The target is a DUF1652 domain-containing protein from Pseudomonas, or possibly one domain of it. Its binding site is mostly helical and combines a hydrophobic patch with a polar, arginine-rich stretch.

Target sequence: MFSKTDIQRVLETAFLPSKCECVVALDETFSVKLLHPESGDIQLYVKGLSLSEVESSRSIARLVLSLREQRDLMGLMDLSMRRSA

Starting antibody Fv: VH: DVQLQESGPSLVKPSQTLSLTCSVTGDSLSIGEYSWIRKFPGNRLEYMGYVDGEGEVFYNPSLKSRISITRDTSKNQYYLDLNSVTTEDTATYYCANDLDGYWGQGTLVTVSA VL: DIVLTQSPATLSVTPGNSVSLSCRASQSVSIFLHWYQQKSHESPRLLIKFAYYLASGIPSRFSGSGSGTDFTLSINSVETEDFGMYFCQQDYNPQSTFGGGTKLEIK

The two are predicted to dock like this:
Amino acid sequence: MFSKTDIQRVLETAFLPSKCECVVALDETFSVKLLHPESGDIQLYVKGLSLSEVESSRSIARLVLSLREQRDLMGLMDLSMRRSA
Amino acid sequence: DVQLQESGPSLVKPSQTLSLTCSVTGDSLSIGEYSWIRKFPGNRLEYMGYVDGEGEVFYNPSLKSRISITRDTSKNQYYLDLNSVTTEDTATYYCANDLDGYWGQGTLVTVSA
Amino acid sequence: DIVLTQSPATLSVTPGNSVSLSCRASQSVSIFLHWYQQKSHESPRLLIKFAYYLASGIPSRFSGSGSGTDFTLSINSVETEDFGMYFCQQDYNPQSTFGGGTKLEIK
Repeated sequence: MFSKTDIQRVLETAFLPSKCECVVALDETFSVKLLHPESGDIQLYVKGLSLSEVESSRSIARLVLSLREQRDLMGLMDLSMRRSA
Repeated sequence: DVQLQESGPSLVKPSQTLSLTCSVTGDSLSIGEYSWIRKFPGNRLEYMGYVDGEGEVFYNPSLKSRISITRDTSKNQYYLDLNSVTTEDTATYYCANDLDGYWGQGTLVTVSA
Repeated sequence: DIVLTQSPATLSVTPGNSVSLSCRASQSVSIFLHWYQQKSHESPRLLIKFAYYLASGIPSRFSGSGSGTDFTLSINSVETEDFGMYFCQQDYNPQSTFGGGTKLEIK
């Protein structure tokens, strides 16, 4: 049986080498903050995720893949904005 | 508490539909994912598909349109239908829940003329 | 499909010795690699979930390691009840797959 703390640890491990901060709120939502392992810069910060999205191994995998894609997109947008500035 | 049990015929003729039931106790089909897996002679395991807590399904592409997984939440049961079976479908069929990794005892289905 | 290759196919061991079983994925599955044991005439039993996490009721002599494509199940000081088949499974994508298994047998 997997507790909220176990799922938090699974999510934090799944994003290595990026540092992951996963916080469960009282309203049964959680947030994921991904940090660059060297600079500490925030790569992605998503709030308001439902705990219903982590009710299976596959839903956890889908969430991880989705957040990786969002992080990668944010990185491309940041590079584009630096070139225009 | 969580128990899964497969039921259905042990012998099916080629070209017929294999139909199995998984009865779940101690857990709710409205949460998580519930799967069908089969084990062929020679110990090869094949993942067949799942139904999730919202009733959405996924099917192994190798089974194409032959497979259907459905559920009845009022009975806390989910079902496997595999159409147009051949002797290559002879296997032990298991139902399982995803996150906790509980499997039923398995039911051997032989496809033979 | 993500192919899982288990090695060796058969592993003979004297009780009391330690062993390691390998599972390699054809592409990264992150930590979504799970280990099952299946003894004769029994259904599979979950040993390790998410590469590392020991399932409830499983003895501490079992441990898992690895991520990405290379995974290991370790059994410290094999006991007679440990003989049987061991399978790895990935569910990183919707089409879950299993390895071909390693048979652990008495030497």

Binder residues are marked HC (heavy chain) or LC (light chain), and unmarked residues are the target's. Numbering is sequential along each chain. At the start, LC side chains covered Phe2, Val10 and Ile60, while the HC gathered around Ser56 and Arg58. All structures, and all verdicts on binding, were computed rather than measured.

## Trial 1: HC G53S/LC D91G

Compared with the starting design, HC G53S/LC D91G produced tighter predicted binding. HC Ser53 hydrogen-bonded to Glu55, where glycine had made no steady contact. LC Asp91 had met Ser57 and Arg58 with its side chain, whereas glycine bonded to both through its backbone, perhaps allowing a closer fit. Either swap could explain the gain. Both were kept in the reference, the best design so far and the basis for each new trial.

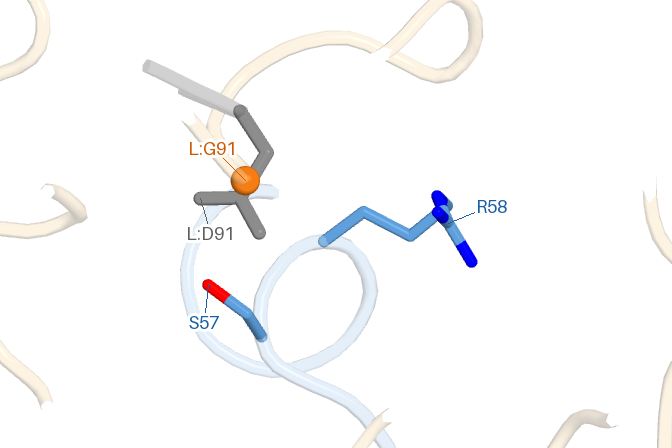
LC D91G beside Ser57 and Arg58, with the old side chain in gray, the new residue in orange and target residues in blue. Dashes in these pictures mark polar contacts in a single prediction; the discussion ignores those that don't recur across predictions.

## Trial 2: LC F50D/G91S/Y92L

When LC F50D/G91S/Y92L was applied, predicted binding fell sharply. LC Phe50 had covered Phe2, Val10, Ser57 and Ile60, but aspartate offered only a hydrogen bond to Ser57. LC Ser91 lost glycine's backbone bonds, LC Leu92 added contact with Leu65, and the binder shifted. A charge against the hydrophobic patch was plausibly part of the cost.

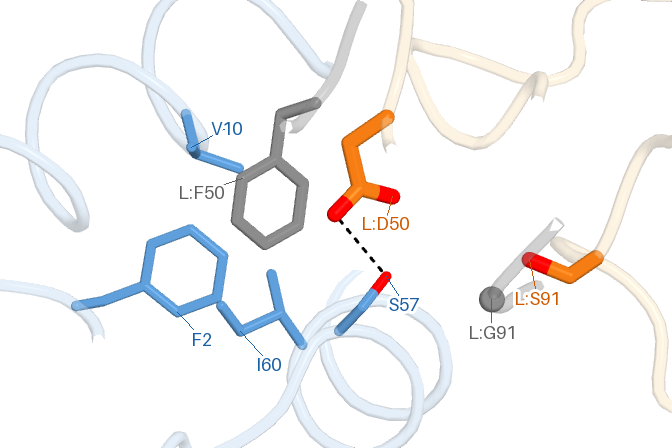
LC F50D/G91S with Phe2, Val10, Ser57 and Ile60.

## Trial 3: LC G91F

The LC G91F variant was predicted to bind less strongly. The ring rested on Ser57 and Ala61, but the backbone bonds to Ser57 and Arg58 disappeared, as did HC hydrogen bonds to Glu55 and Ser56. Bulk here apparently unsettled both chains.

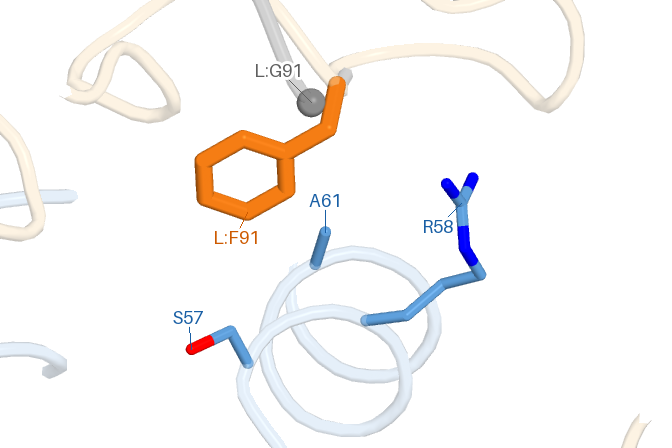
LC G91F near Ser57, Arg58 and Ala61, with the old binder laid onto the new pose.

## Trial 4: LC Y53P/G91Q

Against the reference, LC Y53P/G91Q gave much looser modelled binding. LC Tyr53 had lain against Arg9 and Val10 and hydrogen-bonded to Thr13 and the Arg9 backbone; proline kept none of this. LC Gln91 bonded to Ser57 but lost the backbone link to Arg58.

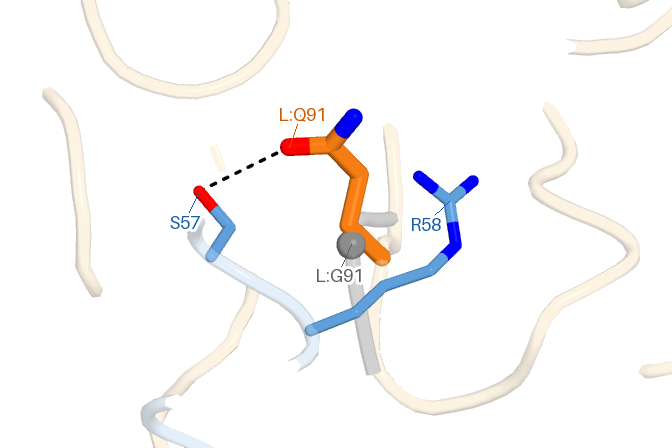
LC G91Q beside Ser57 and Arg58.

## Trial 5: HC Y50K/LC Y53E/LC Y92L

With HC Y50K/LC Y53E/LC Y92L, computed binding dropped steeply. HC Tyr50 had leaned on Arg58, and lysine put a like charge there instead. LC Glu53 let go of Arg9, Val10 and Thr13. Although LC Leu92 reached Val64 and Leu65, the binder moved and HC Glu33 lost its salt bridge to Arg58.

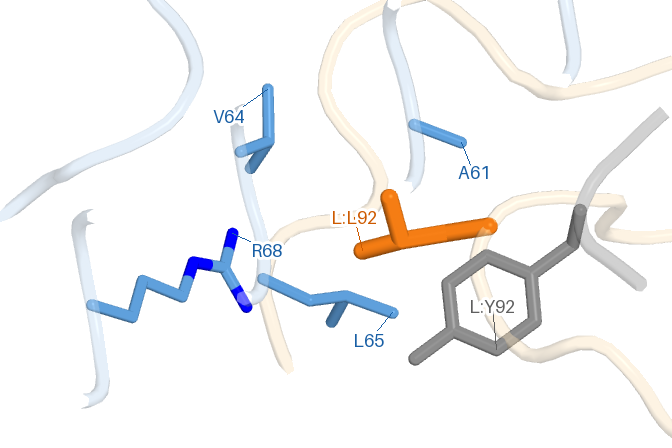
LC Y92L with Ala61, Val64, Leu65 and Arg68.

## Trial 6: LC I31V/G91F

The LC I31V/G91F variant was expected to bind less strongly. LC Val31 touched Thr13 and Ala14 just as isoleucine had, while LC Phe91 again gave up the backbone bonds. Since LC G91F alone had fared similarly, it probably explained the decline.

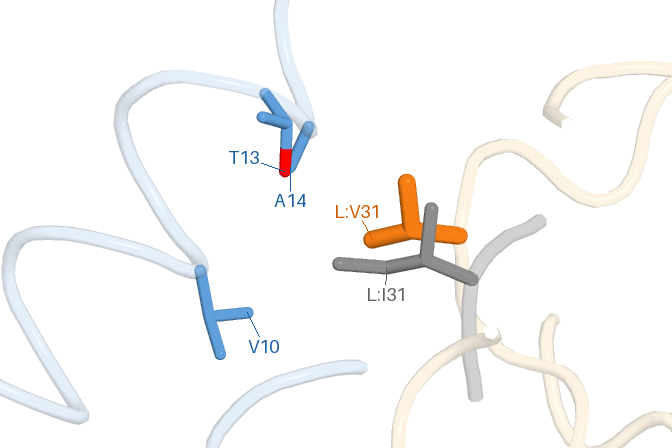
LC I31V beside Val10, Thr13 and Ala14.

## Trial 7: HC G32V/L99I

HC G32V/L99I produced far looser predicted binding than the reference. HC Val32 made fuller contact with Glu55, but HC Ile99 met only Ser57, where leucine had spanned Phe2, Glu55 and Ser56. Both new side chains branch near the backbone, and either may have fitted poorly.

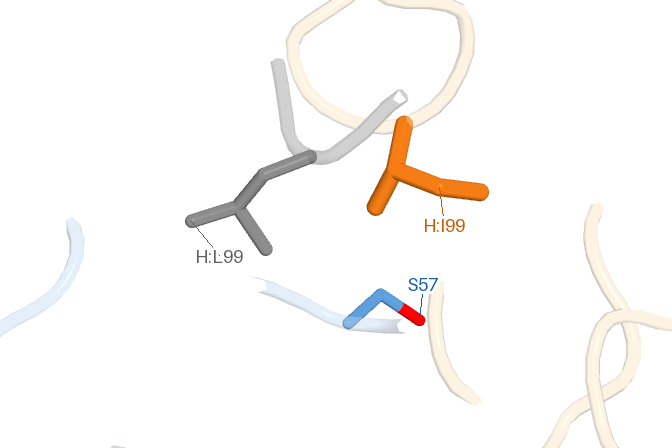
HC L99I beside Ser57, with the old binder laid onto the new pose.

## Trial 8: HC Y50R/LC F50Y/LC N93G

When HC Y50R/LC F50Y/LC N93G was applied, predicted binding went far down. The binder could not be placed reliably, so its contacts were unknown. Arginine facing Arg58, a hydroxyl on the hydrophobic patch and a more flexible loop were all possible causes.

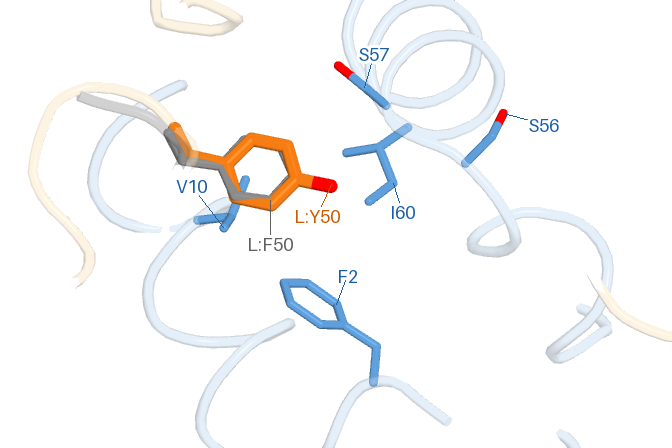
LC F50Y with Phe2, Val10, Ser56, Ser57 and Ile60.

## Trial 9: HC E33N/LC F32Q

The HC E33N/LC F32Q variant was predicted to bind much less strongly, and no trustworthy pose emerged. HC Glu33 had held Ser56 and formed a salt bridge with Arg58, while LC Phe32 had covered Ile60 and Ala61. Neutral amides presumably replaced neither the charge nor the hydrophobic surface.

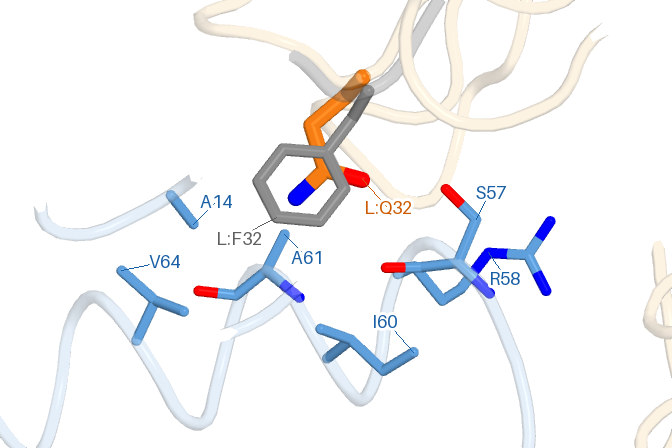
LC F32Q laid onto the earlier pose, near Ala14, Ile60, Ala61 and Val64.

## Trial 10: LC S56I

LC S56I gave modelled binding roughly equivalent to the reference and was not kept. Serine had no lasting contact and isoleucine only grazed Met1, suggesting a peripheral position.

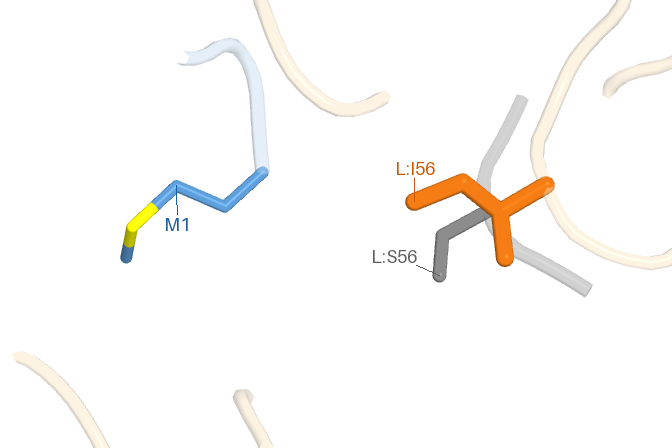
LC S56I near Met1.

## Trial 11: HC D100E/LC F50L/LC Y92F

With HC D100E/LC F50L/LC Y92F, computed binding went down. HC Glu100 lost aspartate's hydrogen bond to the Phe2 backbone. LC Leu50 retained Phe2 and Val10 but not Ser57 or Ile60, and the LC 92 ring moved from Ala61 to Leu65. Each swap was conservative, yet each surrendered a contact.

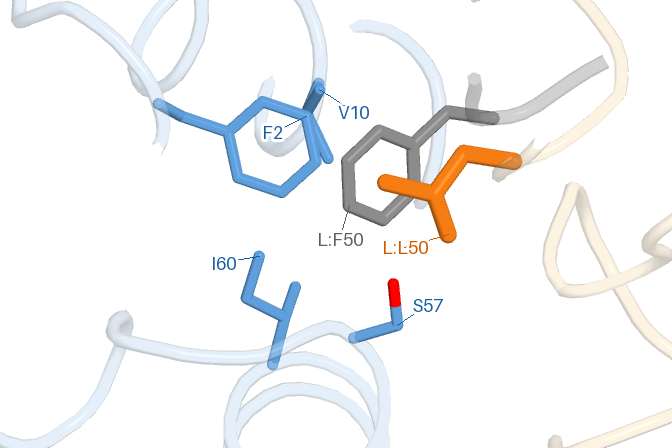
LC F50L with Phe2, Val10, Ser57 and Ile60.

## Trial 12: LC Y53F

The LC Y53F variant was predicted to bind more strongly and became the reference. The ring stayed on Arg9 and Val10 and settled against Thr13, giving up tyrosine's hydrogen bonds. Those bonds may not have repaid the cost of taking the hydroxyl out of water.

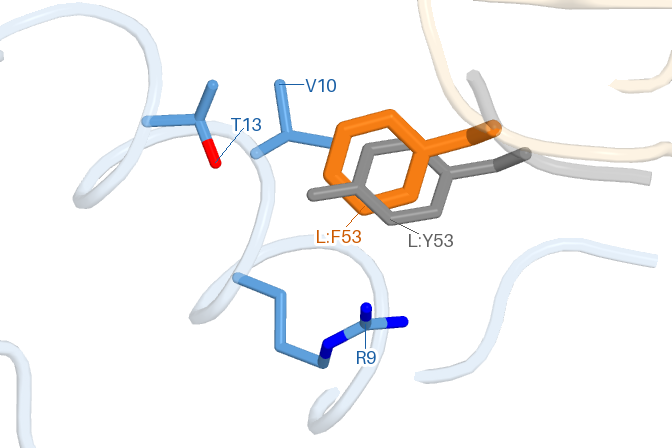
LC Y53F beside Arg9, Val10 and Thr13.

## Trial 13: LC S30E/P94D/Q95N

Against the new reference, LC S30E/P94D/Q95N produced tighter predicted binding, and all three swaps were carried forward. LC Ser30 and LC Pro94 had only brushed the target; now LC Glu30 formed a salt bridge with Arg68, and LC Asp94 with Arg62. LC 95 had no steady contact before or after. The charge pairs were the likeliest explanation, though neither was tested alone.

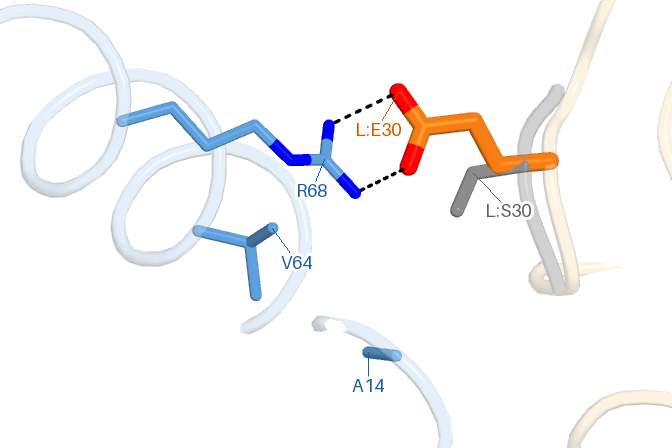
LC S30E with Ala14, Val64 and Arg68.

## Trial 14: HC G32N/LC G91D

When HC G32N/LC G91D was applied, modelled binding fell sharply. HC Asn32, like glycine, scarcely reached Glu55. The restored LC Asp91 hydrogen-bonded to Ser57 but lacked the backbone link to Arg58, making it the more likely cause.

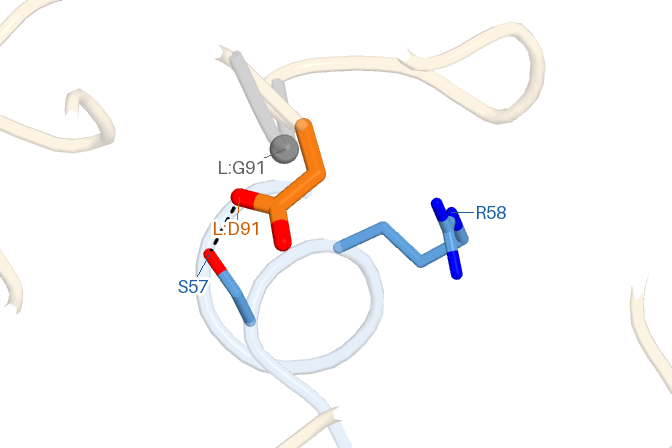
LC G91D beside Ser57 and Arg58.

## Trial 15: HC Y50K/LC F50W/LC S96Q

The HC Y50K/LC F50W/LC S96Q variant was expected to bind far less strongly, and its placement was too uncertain to show contacts. HC Lys50 may have repelled Arg58, LC Trp50 may have overfilled the hydrophobic patch, or LC Gln96 may have crowded Arg58, which serine had only skimmed.

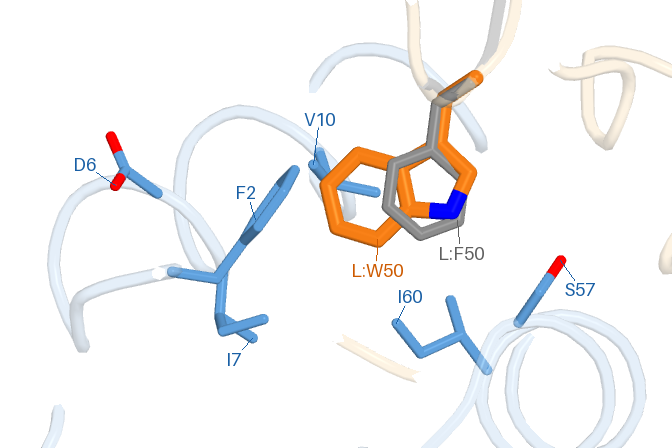
LC F50W laid onto the earlier pose, near Phe2, Ile7, Val10 and Ile60.

## Trial 16: HC D98E

HC D98E produced about the same predicted binding as the reference and was not adopted. Glutamate dropped aspartate's contacts with Ser56 and Ser57 but preserved the Arg58 salt bridge, suggesting that charge mattered more than length.

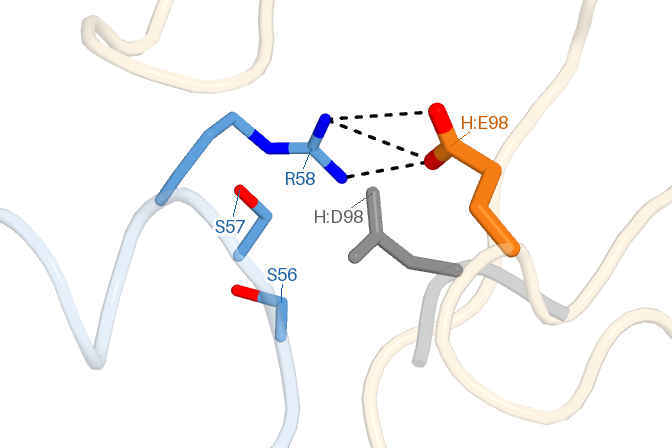
HC D98E with Ser56, Ser57 and Arg58.

## Trial 17: HC G32S

With HC G32S, computed binding stayed roughly flat, and the reference stood. Serine added a hydrogen bond to the Glu55 backbone, which may merely have replaced bonds to water.

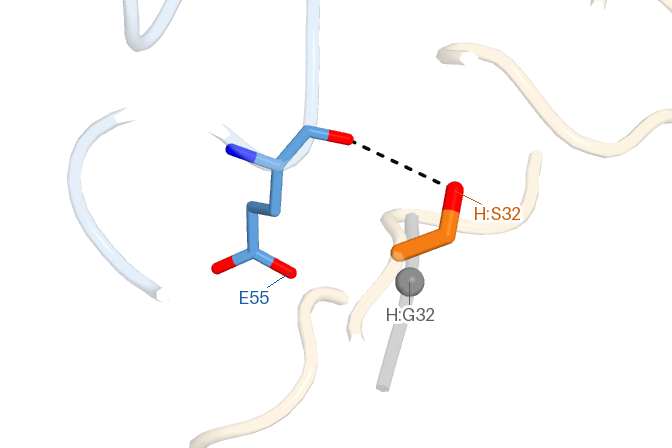
HC G32S beside Glu55.

## Trial 18: HC G32H

The HC G32H variant was predicted to bind about as strongly, so glycine stayed. Histidine only brushed Met1 and Glu55, apparently finding room but little to hold.

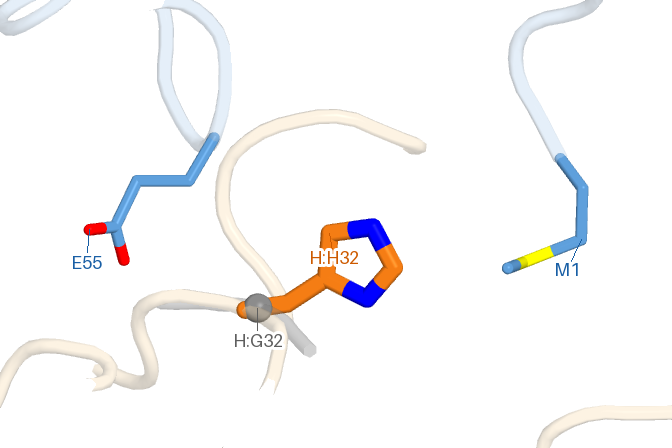
HC G32H near Met1 and Glu55.

## The resulting design

The best design came from trial 13, carrying HC G53S and LC S30E/Y53F/D91G/P94D/Q95N. Its predicted binding was far better than the start's, and its interface was modelled with confidence.

Final sequence: VH: DVQLQESGPSLVKPSQTLSLTCSVTGDSLSIGEYSWIRKFPGNRLEYMGYVDSEGEVFYNPSLKSRISITRDTSKNQYYLDLNSVTTEDTATYYCANDLDGYWGQGTLVTVSA VL: DIVLTQSPATLSVTPGNSVSLSCRASQSVEIFLHWYQQKSHESPRLLIKFAYFLASGIPSRFSGSGSGTDFTLSINSVETEDFGMYFCQQGYNDNSTFGGGTKLEIK

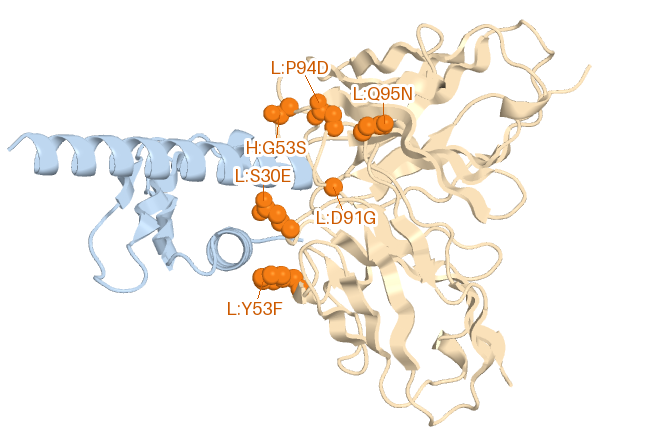
The whole final complex, with the target in pale blue, the binder in pale orange and side chains that differ from the start as orange spheres.

## What the target wants

The predictions favored hydrophobic cover on one side of the site: LC Phe50 over Phe2, Val10 and Ile60, flanked by LC Phe32 and HC Leu99. At LC 53, phenylalanine outperformed tyrosine.

On the polar side, they favored acids facing the arginines: HC Glu33 and either acid at HC 98 for Arg58, LC Asp94 for Arg62, and LC Glu30 for Arg68. HC Tyr50 lay against Arg58, while HC Ser53 and HC Asp100 hydrogen-bonded to Glu55 and the Phe2 backbone, respectively. At LC 91 they favored glycine, whose backbone held Ser57 and Arg58; every variant that replaced it fared worse.

The predictions disfavored variants that put a positive charge at HC 50, replaced LC Phe50 or removed the LC 53 ring, though those lessons came from combined swaps. Single swaps at HC 32 and LC 56 made little predicted difference.